A tryptophan on a β-strand, with leucine and aromatic side chains nearby, marked the binding site on the ribosomal silencing factor RsfS from Coxiellaceae. The binder was a 75-residue miniprotein. All structures and outcomes here were computed rather than measured, so every effect on binding is a prediction.

Target sequence: MMSNALVKIIINTMRKHDGLRINNFNTTILSTLADYIIICSAVSERHASTLANKIVWQMKQCGTLCFSVEGNAKSGWILIDFLDIIVHIMLPDVRNFYNLEELWSM

Starting binder: MSKALLIKIIAYKNKGVPPSGYPKDRKDQVDFLAELFKFVGDPEKLEKLKEKIAEKVPGFADVFEEALKKYKESQ

Predicted complex (target, then binder):
Amino acid sequence: MMSNALVKIIINTMRKHDGLRINNFNTTILSTLADYIIICSAVSERHASTLANKIVWQMKQCGTLCFSVEGNAKSGWILIDFLDIIVHIMLPDVRNFYNLEELWSM
Amino acid sequence: MSKALLIKIIAYKNKGVPPSGYPKDRKDQVDFLAELFKFVGDPEKLEKLKEKIAEKVPGFADVFEEALKKYKESQ
């Protein structure tokens, strides 16, 4: 399955499970490490864990296993590496602090 | 050990946050980063990333460059 189709599946899964502030972008920095970056906010640690689990499960149904998961819901920042696609699930305070869109866009 | 950890370390360094799971001693940082670069693989991708780090995260540039030199010598 092509990466752009997988990106759509991830975004739809985020929407279905109430992921907030869903942003999809490429950056000059992350274009060397991945083709697509997808970020959403979760309202709680439990919500972040649910989003991560649903995305990993849905991608597995499409024949794509994640390469790694870095961090956890308790830390407020889960990063899922699907090789060409990087997924960030962040609590709002953590997302605002690290401001990944600014870091990776330019 | 993964590309995800490298991505987090860069974000931590950009905000002046001590990275979790990252060595405190500079020599160990060089070795640690050189191992992480194996998960990116392509030295040309790492060279481009080095250029962007120098621009966006200058306080991380020197150790990053040293680790990249070490990684390239090991290939």
């Amino acid at each position: 399955m092509m990466s752009n189709a997988l990106v759509k599946i991830i975004i739809n899964t985020m929407r279905k499970h109430d992921g907030l502030r869903i942003n999809n972008f490429n950056t000059t920095i992350l274009s060397t490490l991945a083709d697509y970056i997808i970020i959403c906010s979760a309202v709680s640690e439990r919500h972040a864990s649910t989003l991560a689990n649903k995305i990993v499960w849905q991608m597995k149904q499409c024949g794509t296993l994640c390469f790694s998961v870095e961090g956890n819901a308790k830390s407020g920042w889960i990063l899922i590496d699907f090789l060409d696609i990087i997924v960030h699930i962040m609590l709002p305070d953590v997302r605002n602090f690290y401001n990944l869109e600014e870091l990776w866009s330019m | 050990m993964s590309k995800a950890l490298l991505i987090k370390i860069i974000a931590y360094k950009n905000k002046g946050v001590p990275p979790s799971g990252y060595p405190k001693d500079r020599k160990d940082q060089v070795d640690f980063l050189a191992e992480l670069f194996k998960f990116v693989g392509d030295p040309e991708k790492l060279e481009k990333l080095k250029e962007k780090i120098a621009e966006k995260v200058p306080g991380f540039a020197d150790v990053f460059e040293e680790a990249l030199k070490k990684y390239k010598e090991s290939q």

The binder's first helix lay across the target's Trp77, Leu79 and Ile86 and reached its helical Phe97 and Tyr98. The second and third helices met the target loop around Leu33. Each mutant was built on the current lead, the best design up to that point, and every substitution refers to the binder.

## Mutant 1: positions 15, 45 and 49

Lys15→Arg, Lys45→Leu and Leu49→Ile together appeared detrimental to predicted binding. Arg15 kept the lysine's hydrogen bond to the backbone of target Phe97, and Leu45 traded target Thr32 for Leu33. Ile49, however, lost the leucine's packing against target Ile29 and Leu33, and binder Asn14, Phe39 and Val40 also lost contacts. The branched isoleucine may have fitted poorly, though its effect was not isolated.

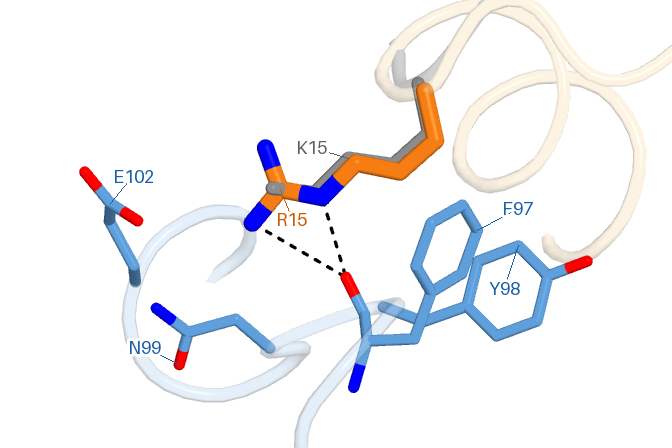
Lys15→Arg beside target Phe97 and Tyr98, with the old side chain gray, the new one orange and target residues blue. Each close-up shows one of several predicted models, with close polar atoms joined by dashes; a bond that most other predictions lack is treated as absent in the text.

## Mutant 2: positions 39, 40 and 49

According to the prediction, the Phe39→Lys, Val40→Arg and Leu49→Arg mutant bound far worse than the current lead. No reliable binding arrangement emerged. The original residues had covered target Phe67, Leu33 and Ile29, and three positive charges were probably poor partners for these nonpolar side chains.

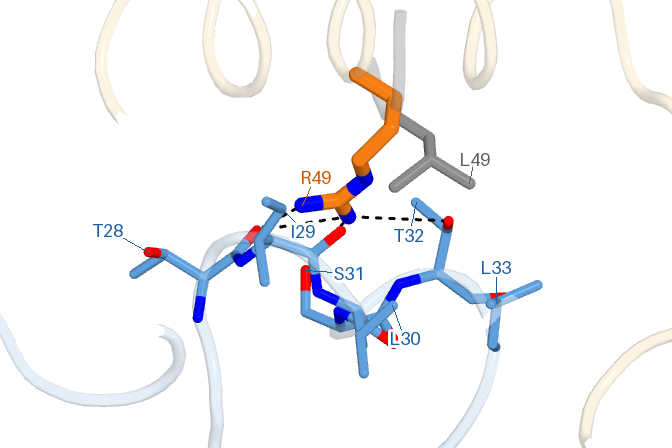
Leu49→Arg near target Ile29, Thr32 and Leu33.

## Mutant 3: position 56

Lys56→Glu, in the third helix, greatly reduced the modelled affinity. The lysine had only grazed target Glu102, Leu103 and Ser105. The glutamate settled against target Met106, while binder Ile10 lost target Trp104, and Val17 and Lys48 each lost a contact. Repulsion from target Glu102 may have disturbed the fit.

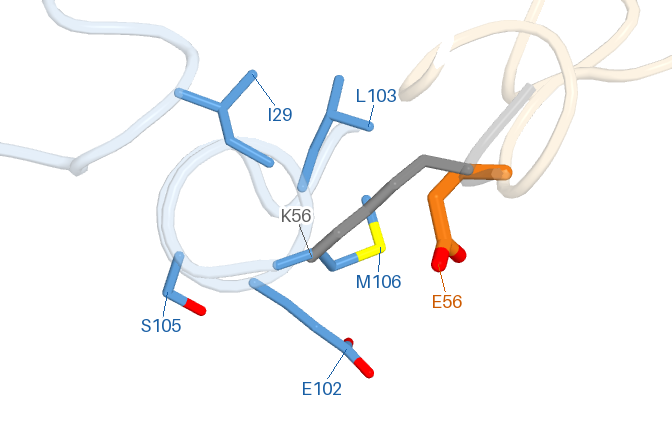
Lys56→Glu near target Glu102, Leu103 and Met106.

## Mutant 4: position 3

Once Lys3→Pro was made, the predicted interaction was undermined. The lysine had formed a salt bridge with target Asp81 and hydrogen bonds to the backbone of target Leu33 and Leu83. Proline, which can do neither, rested on target Phe67. Binder Ser2 and Ala4 gained contacts with target Asp81, but these apparently did not compensate, and Ile7, Lys8 and Val17 each lost a partner.

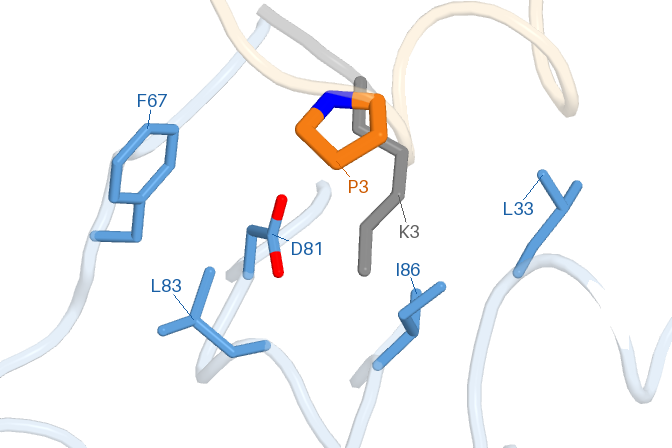
Lys3→Pro among target Leu33, Phe67, Asp81 and Leu83.

## Mutant 5: positions 15, 45 and 49

Lys15→Trp, Lys45→Leu and Leu49→Phe appeared highly detrimental to computed binding. The model could not place this mutant with confidence. Tryptophan replaced the flexible lysine that bonded to target Phe97, and phenylalanine added bulk beside target Ile29 and Leu33. Either ring might have been hard to accommodate.

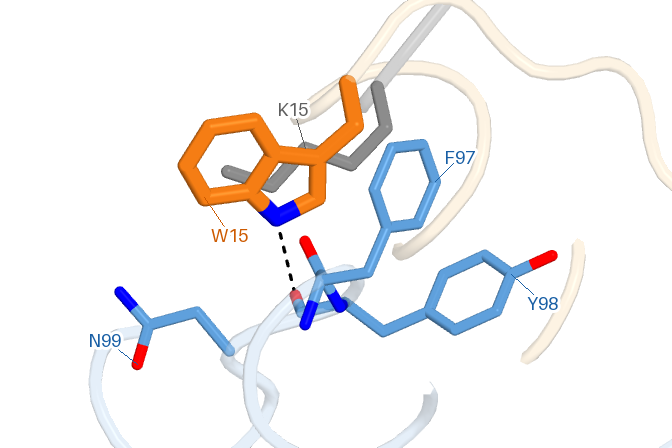
Lys15→Trp beside target Phe97, Tyr98 and Asn99.

## Mutant 6: positions 8, 17 and 45

The Lys8→Ala, Val17→Asn and Lys45→Pro mutant was predicted to bind much more weakly than the current lead. Its position on the target was uncertain. Alanine could not reproduce the lysine's hydrogen bonds to the backbone of target Glu70 and Trp77, asparagine put a polar group where valine had met target Phe97 and Tyr98, and proline risked distorting the third helix. Any of these could have contributed.

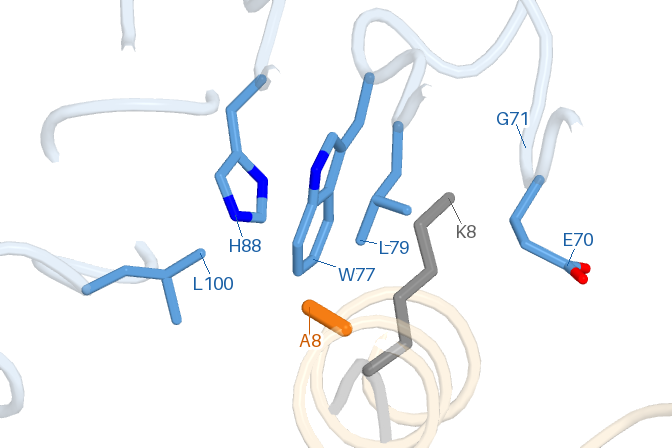
Lys8→Ala near target Glu70, Trp77 and Leu79.

## Mutant 7: position 15

In the modelled complex, Lys15→Pro was a strongly affinity-reducing substitution. It left no dependable pose. Proline lacked the reach to bond to target Phe97 and lie along Tyr98, and it may also have disrupted the end of the first helix.

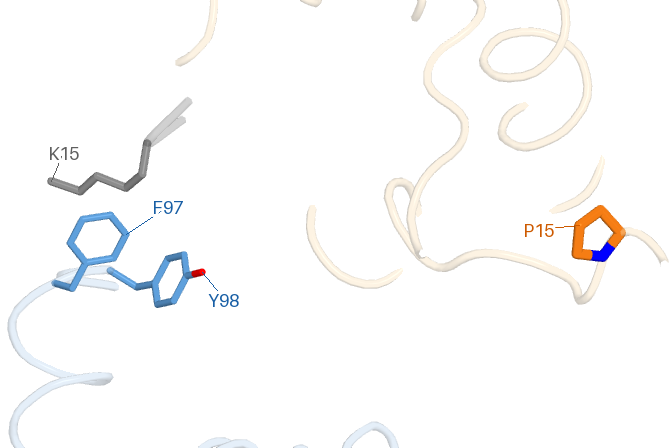
Lys15→Pro overlaid on the lead's pose, beside target Phe97 and Tyr98.

## Mutant 8: positions 5, 45 and 49

With Leu5→Asn, Lys45→Ser and Leu49→Trp in place, the predicted interaction was severely weakened. No trustworthy complex was obtained. Binder Leu5 had merely brushed target Glu70, and Lys45 had rested on target Thr32. Crowding by Trp49 at the target loop was one plausible cause, although position 49 was never changed alone.

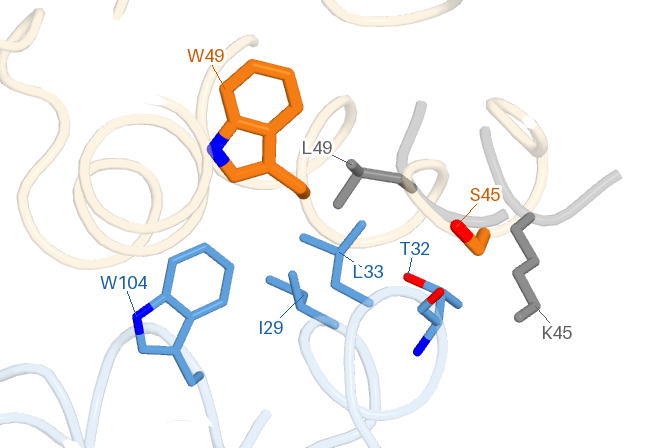
Leu49→Trp and Lys45→Ser overlaid on the lead's pose, near target Ile29, Thr32, Leu33 and Trp104.

## Mutant 9: positions 8, 11 and 12

Lys8→Leu, Ala11→Ser and Tyr12→Lys appeared very damaging to predicted binding. The binder found no convincing placement. All three original residues had packed against target Trp77, so the substitutions probably dismantled the surface cradling that ring, besides removing the lysine's hydrogen bonds.

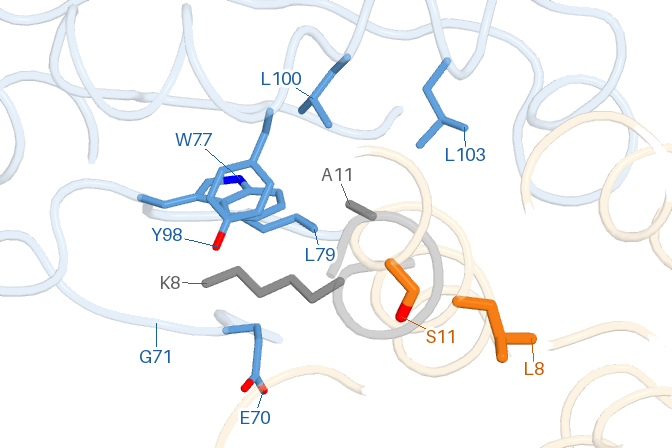
Lys8→Leu and Ala11→Ser overlaid on the lead's pose, around target Trp77, Leu79 and Tyr98.

## Mutant 10: positions 5, 8 and 57

By the prediction, the Leu5→Ala, Lys8→Ser and Val57→Ile mutant bound far worse than the current lead. Ser8 made only glancing contact with target Trp77 and Tyr98, and the lysine's backbone hydrogen bonds were gone. Positions 5 and 57 lost contacts that were already marginal, and binder Ile7 slipped off target Leu79. The shortened residue 8 was the likeliest cause, though not a proven one.

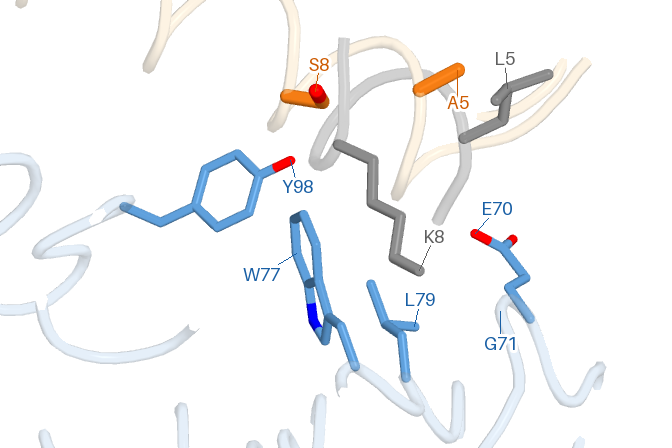
Lys8→Ser and Leu5→Ala near target Glu70, Trp77 and Tyr98.

## Mutant 11: position 7

For the computed complex, Ile7→Arg brought a large loss of affinity. The binder no longer docked reliably. The isoleucine had nestled among target Leu30, Leu33, Leu79, Ile86 and Trp104, and burying a long, charged side chain in that hydrophobic cluster was probably too costly.

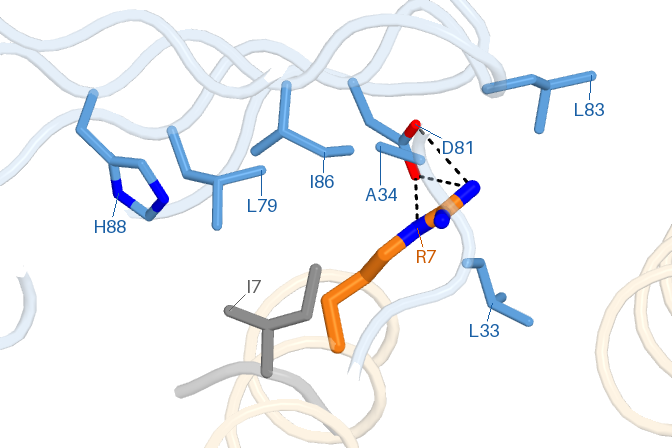
Ile7→Arg among target Leu33, Leu79 and Ile86.

## Mutant 12: position 14

Once Asn14→Trp was made, the predicted interaction was strengthened. The asparagine, late in the first helix, had touched only target Leu103, whereas the tryptophan also covered Asn99 and Glu102. Binder Lys56 gained a hydrogen bond to the backbone of target Glu102, although Val40 lost target Leu33. The broad ring seemed to fill space the smaller amide had left open. This mutant became the current lead.

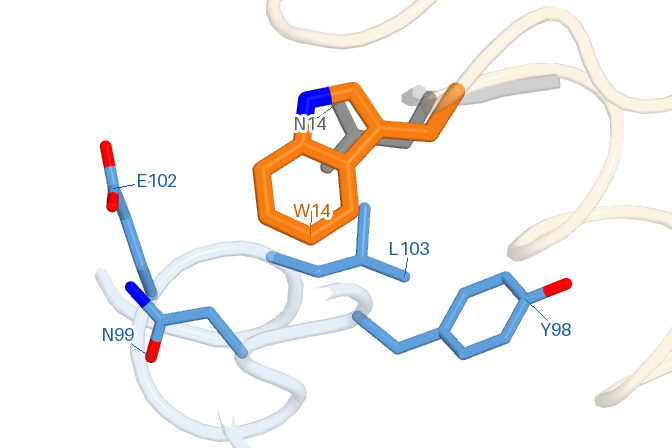
Asn14→Trp against target Asn99, Glu102 and Leu103.

## Mutant 13: positions 3, 5 and 52

Lys3→Arg, Leu5→Glu and Lys52→Arg together appeared beneficial to predicted binding. Arg3 kept the hydrogen bonds to the backbone of target Leu33 and Leu83 and made the salt bridge with Asp81, which the lysine had lacked in the Trp14 lead. Lys52 had touched target Ile29 and bonded to the Ser105 backbone; Arg52 bonded to the backbone of Glu102, Leu103 and Ser105 and lay against Trp104. Glu5 gave up the leucine's contact with target Glu70.

Arginine can donate hydrogen bonds to several carbonyls at once, which plausibly suited both sites, but no single substitution could be credited. All three were carried forward with Trp14 as the current lead.

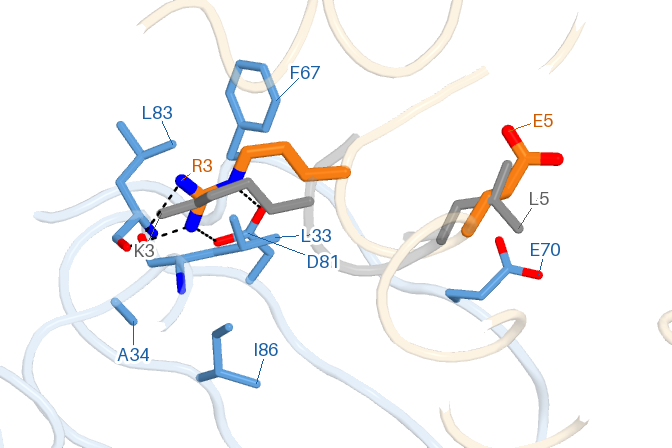
Lys3→Arg and Leu5→Glu near target Leu33, Glu70, Asp81 and Leu83.

## Mutant 14: position 15

According to the prediction, Lys15→Glu bound far worse than the current lead. Glutamate still packed against target Phe97 and Tyr98, but a carboxylate cannot donate a hydrogen bond to a backbone carbonyl, and the bond to Phe97 vanished. Binder Trp14, Val17 and Arg52 each lost a contact too. Packing alone was apparently insufficient here.

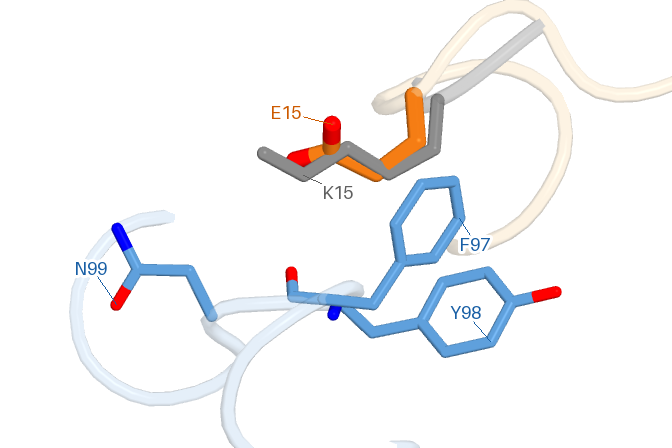
Lys15→Glu beside target Phe97, Tyr98 and Asn99.

## Mutant 15: positions 4, 10 and 52

In the modelled complex, Ala4→Ile, Ile10→Pro and Arg52→Leu sharply reduced affinity. No credible pose remained. Isoleucine added bulk against target Glu70 and Leu79, proline interrupted the first helix opposite target Trp104, and leucine could not supply the arginine's hydrogen bonds. Their individual costs could not be separated.

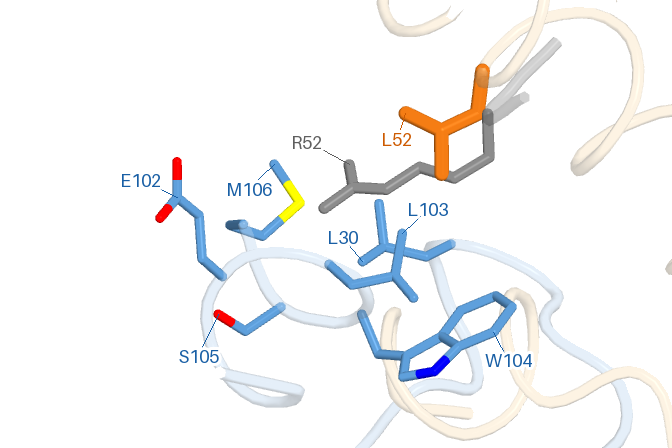
Arg52→Leu overlaid on the lead's pose, near target Glu102, Leu103, Trp104 and Ser105.

## Mutant 16: position 8

Once Lys8→Leu was made, the predicted interaction was badly undermined. Even alone, this substitution left the binder without a well-defined placement. Lysine had laid its carbon chain along target Trp77 and Leu79 while bonding to the Trp77 backbone. Leucine, like alanine and serine before it, presumably lacked that combination of reach and a charged tip.

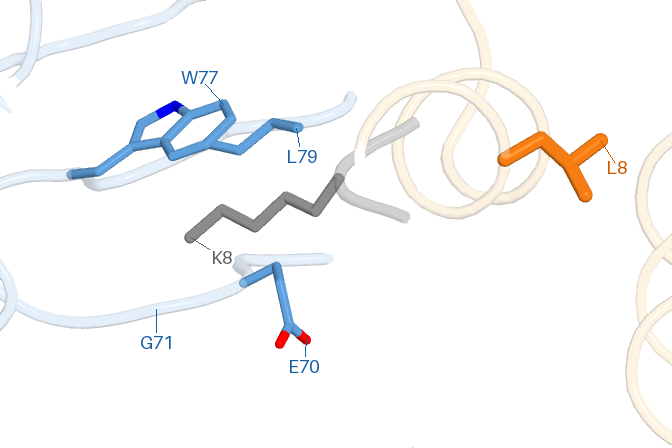
Lys8→Leu overlaid on the lead's pose, near target Glu70, Trp77 and Leu79.

## Mutant 17: position 12

Tyr12→Met appeared inconsequential for predicted binding. Methionine kept the contact with target Tyr98 but not with Trp77, and binder Val17 lost its contact with Tyr98. An aromatic ring thus seemed dispensable here, perhaps because binder Lys8 and Ala11 still covered the tryptophan. The current lead kept Tyr12.

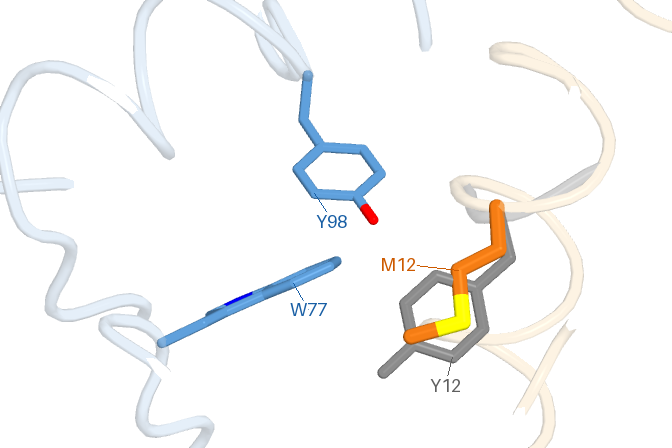
Tyr12→Met beside target Trp77 and Tyr98.

## Mutant 18: positions 11, 40 and 45

The Ala11→Glu, Val40→Thr and Lys45→Tyr mutant was predicted to bind far worse than the current lead. Its docking was unreliable. Glutamate brought size and charge to the spot where alanine had sat against target Trp77, a plausible mismatch. Threonine also added polarity beside target Leu33, and tyrosine replaced a lysine with little contact, so the cause stayed uncertain.

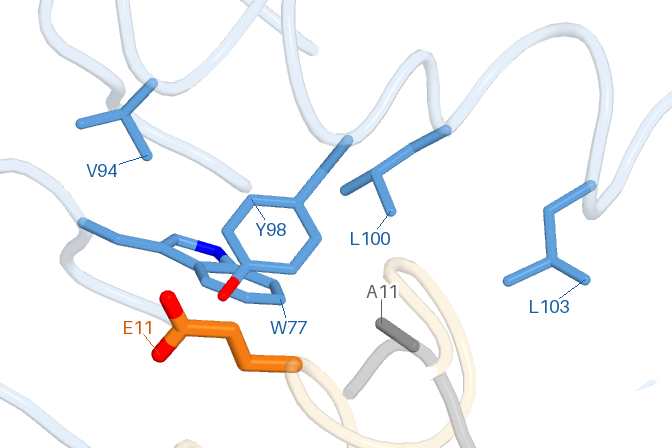
Ala11→Glu overlaid on the lead's pose, near target Trp77, Tyr98, Leu100 and Leu103.

## What the predictions favored

The best design was mutant 13, carrying Lys3→Arg, Leu5→Glu, Asn14→Trp and Lys52→Arg. It was predicted to bind far better than the starting binder, with a confidently modelled interface.

Final binder: MSRAELIKIIAYKWKGVPPSGYPKDRKDQVDFLAELFKFVGDPEKLEKLKERIAEKVPGFADVFEEALKKYKESQ

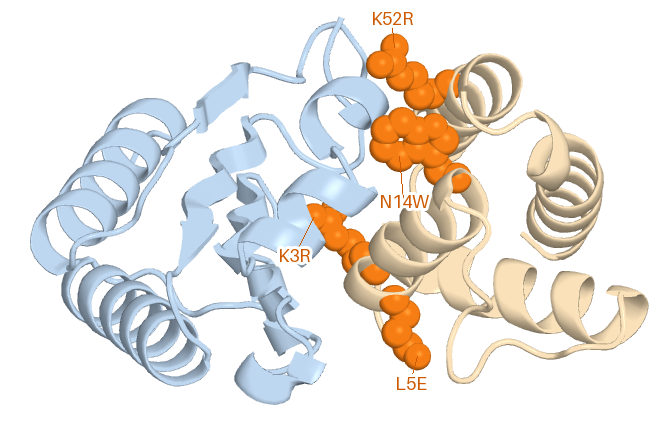
The whole final complex, with the target pale blue, the binder pale orange and side chains that differ from the start as orange spheres.

The predictions favored a binder whose first helix carried most of the interface, with nonpolar Ile7 against target Leu33, Leu79 and Ile86, and a large ring, Trp14, over target Tyr98, Asn99, Glu102 and Leu103. Around this core they favored long, positively charged hydrogen-bond donors reaching the target's backbone: Arg3 at Leu33 and Leu83, with a salt bridge to Asp81; Lys8 at Trp77; Lys15 at Phe97; and Arg52 and Lys56 around Glu102. Small residues at binder positions 4 and 11 and leucine at 49 seemed worth keeping, though that evidence came only from combined substitutions. Position 12 accepted tyrosine or methionine.

The predictions disfavored arginine in the hydrophobic cluster at position 7, glutamate at 15 or 56, proline at 3 or 15, and short or purely nonpolar replacements for Lys8.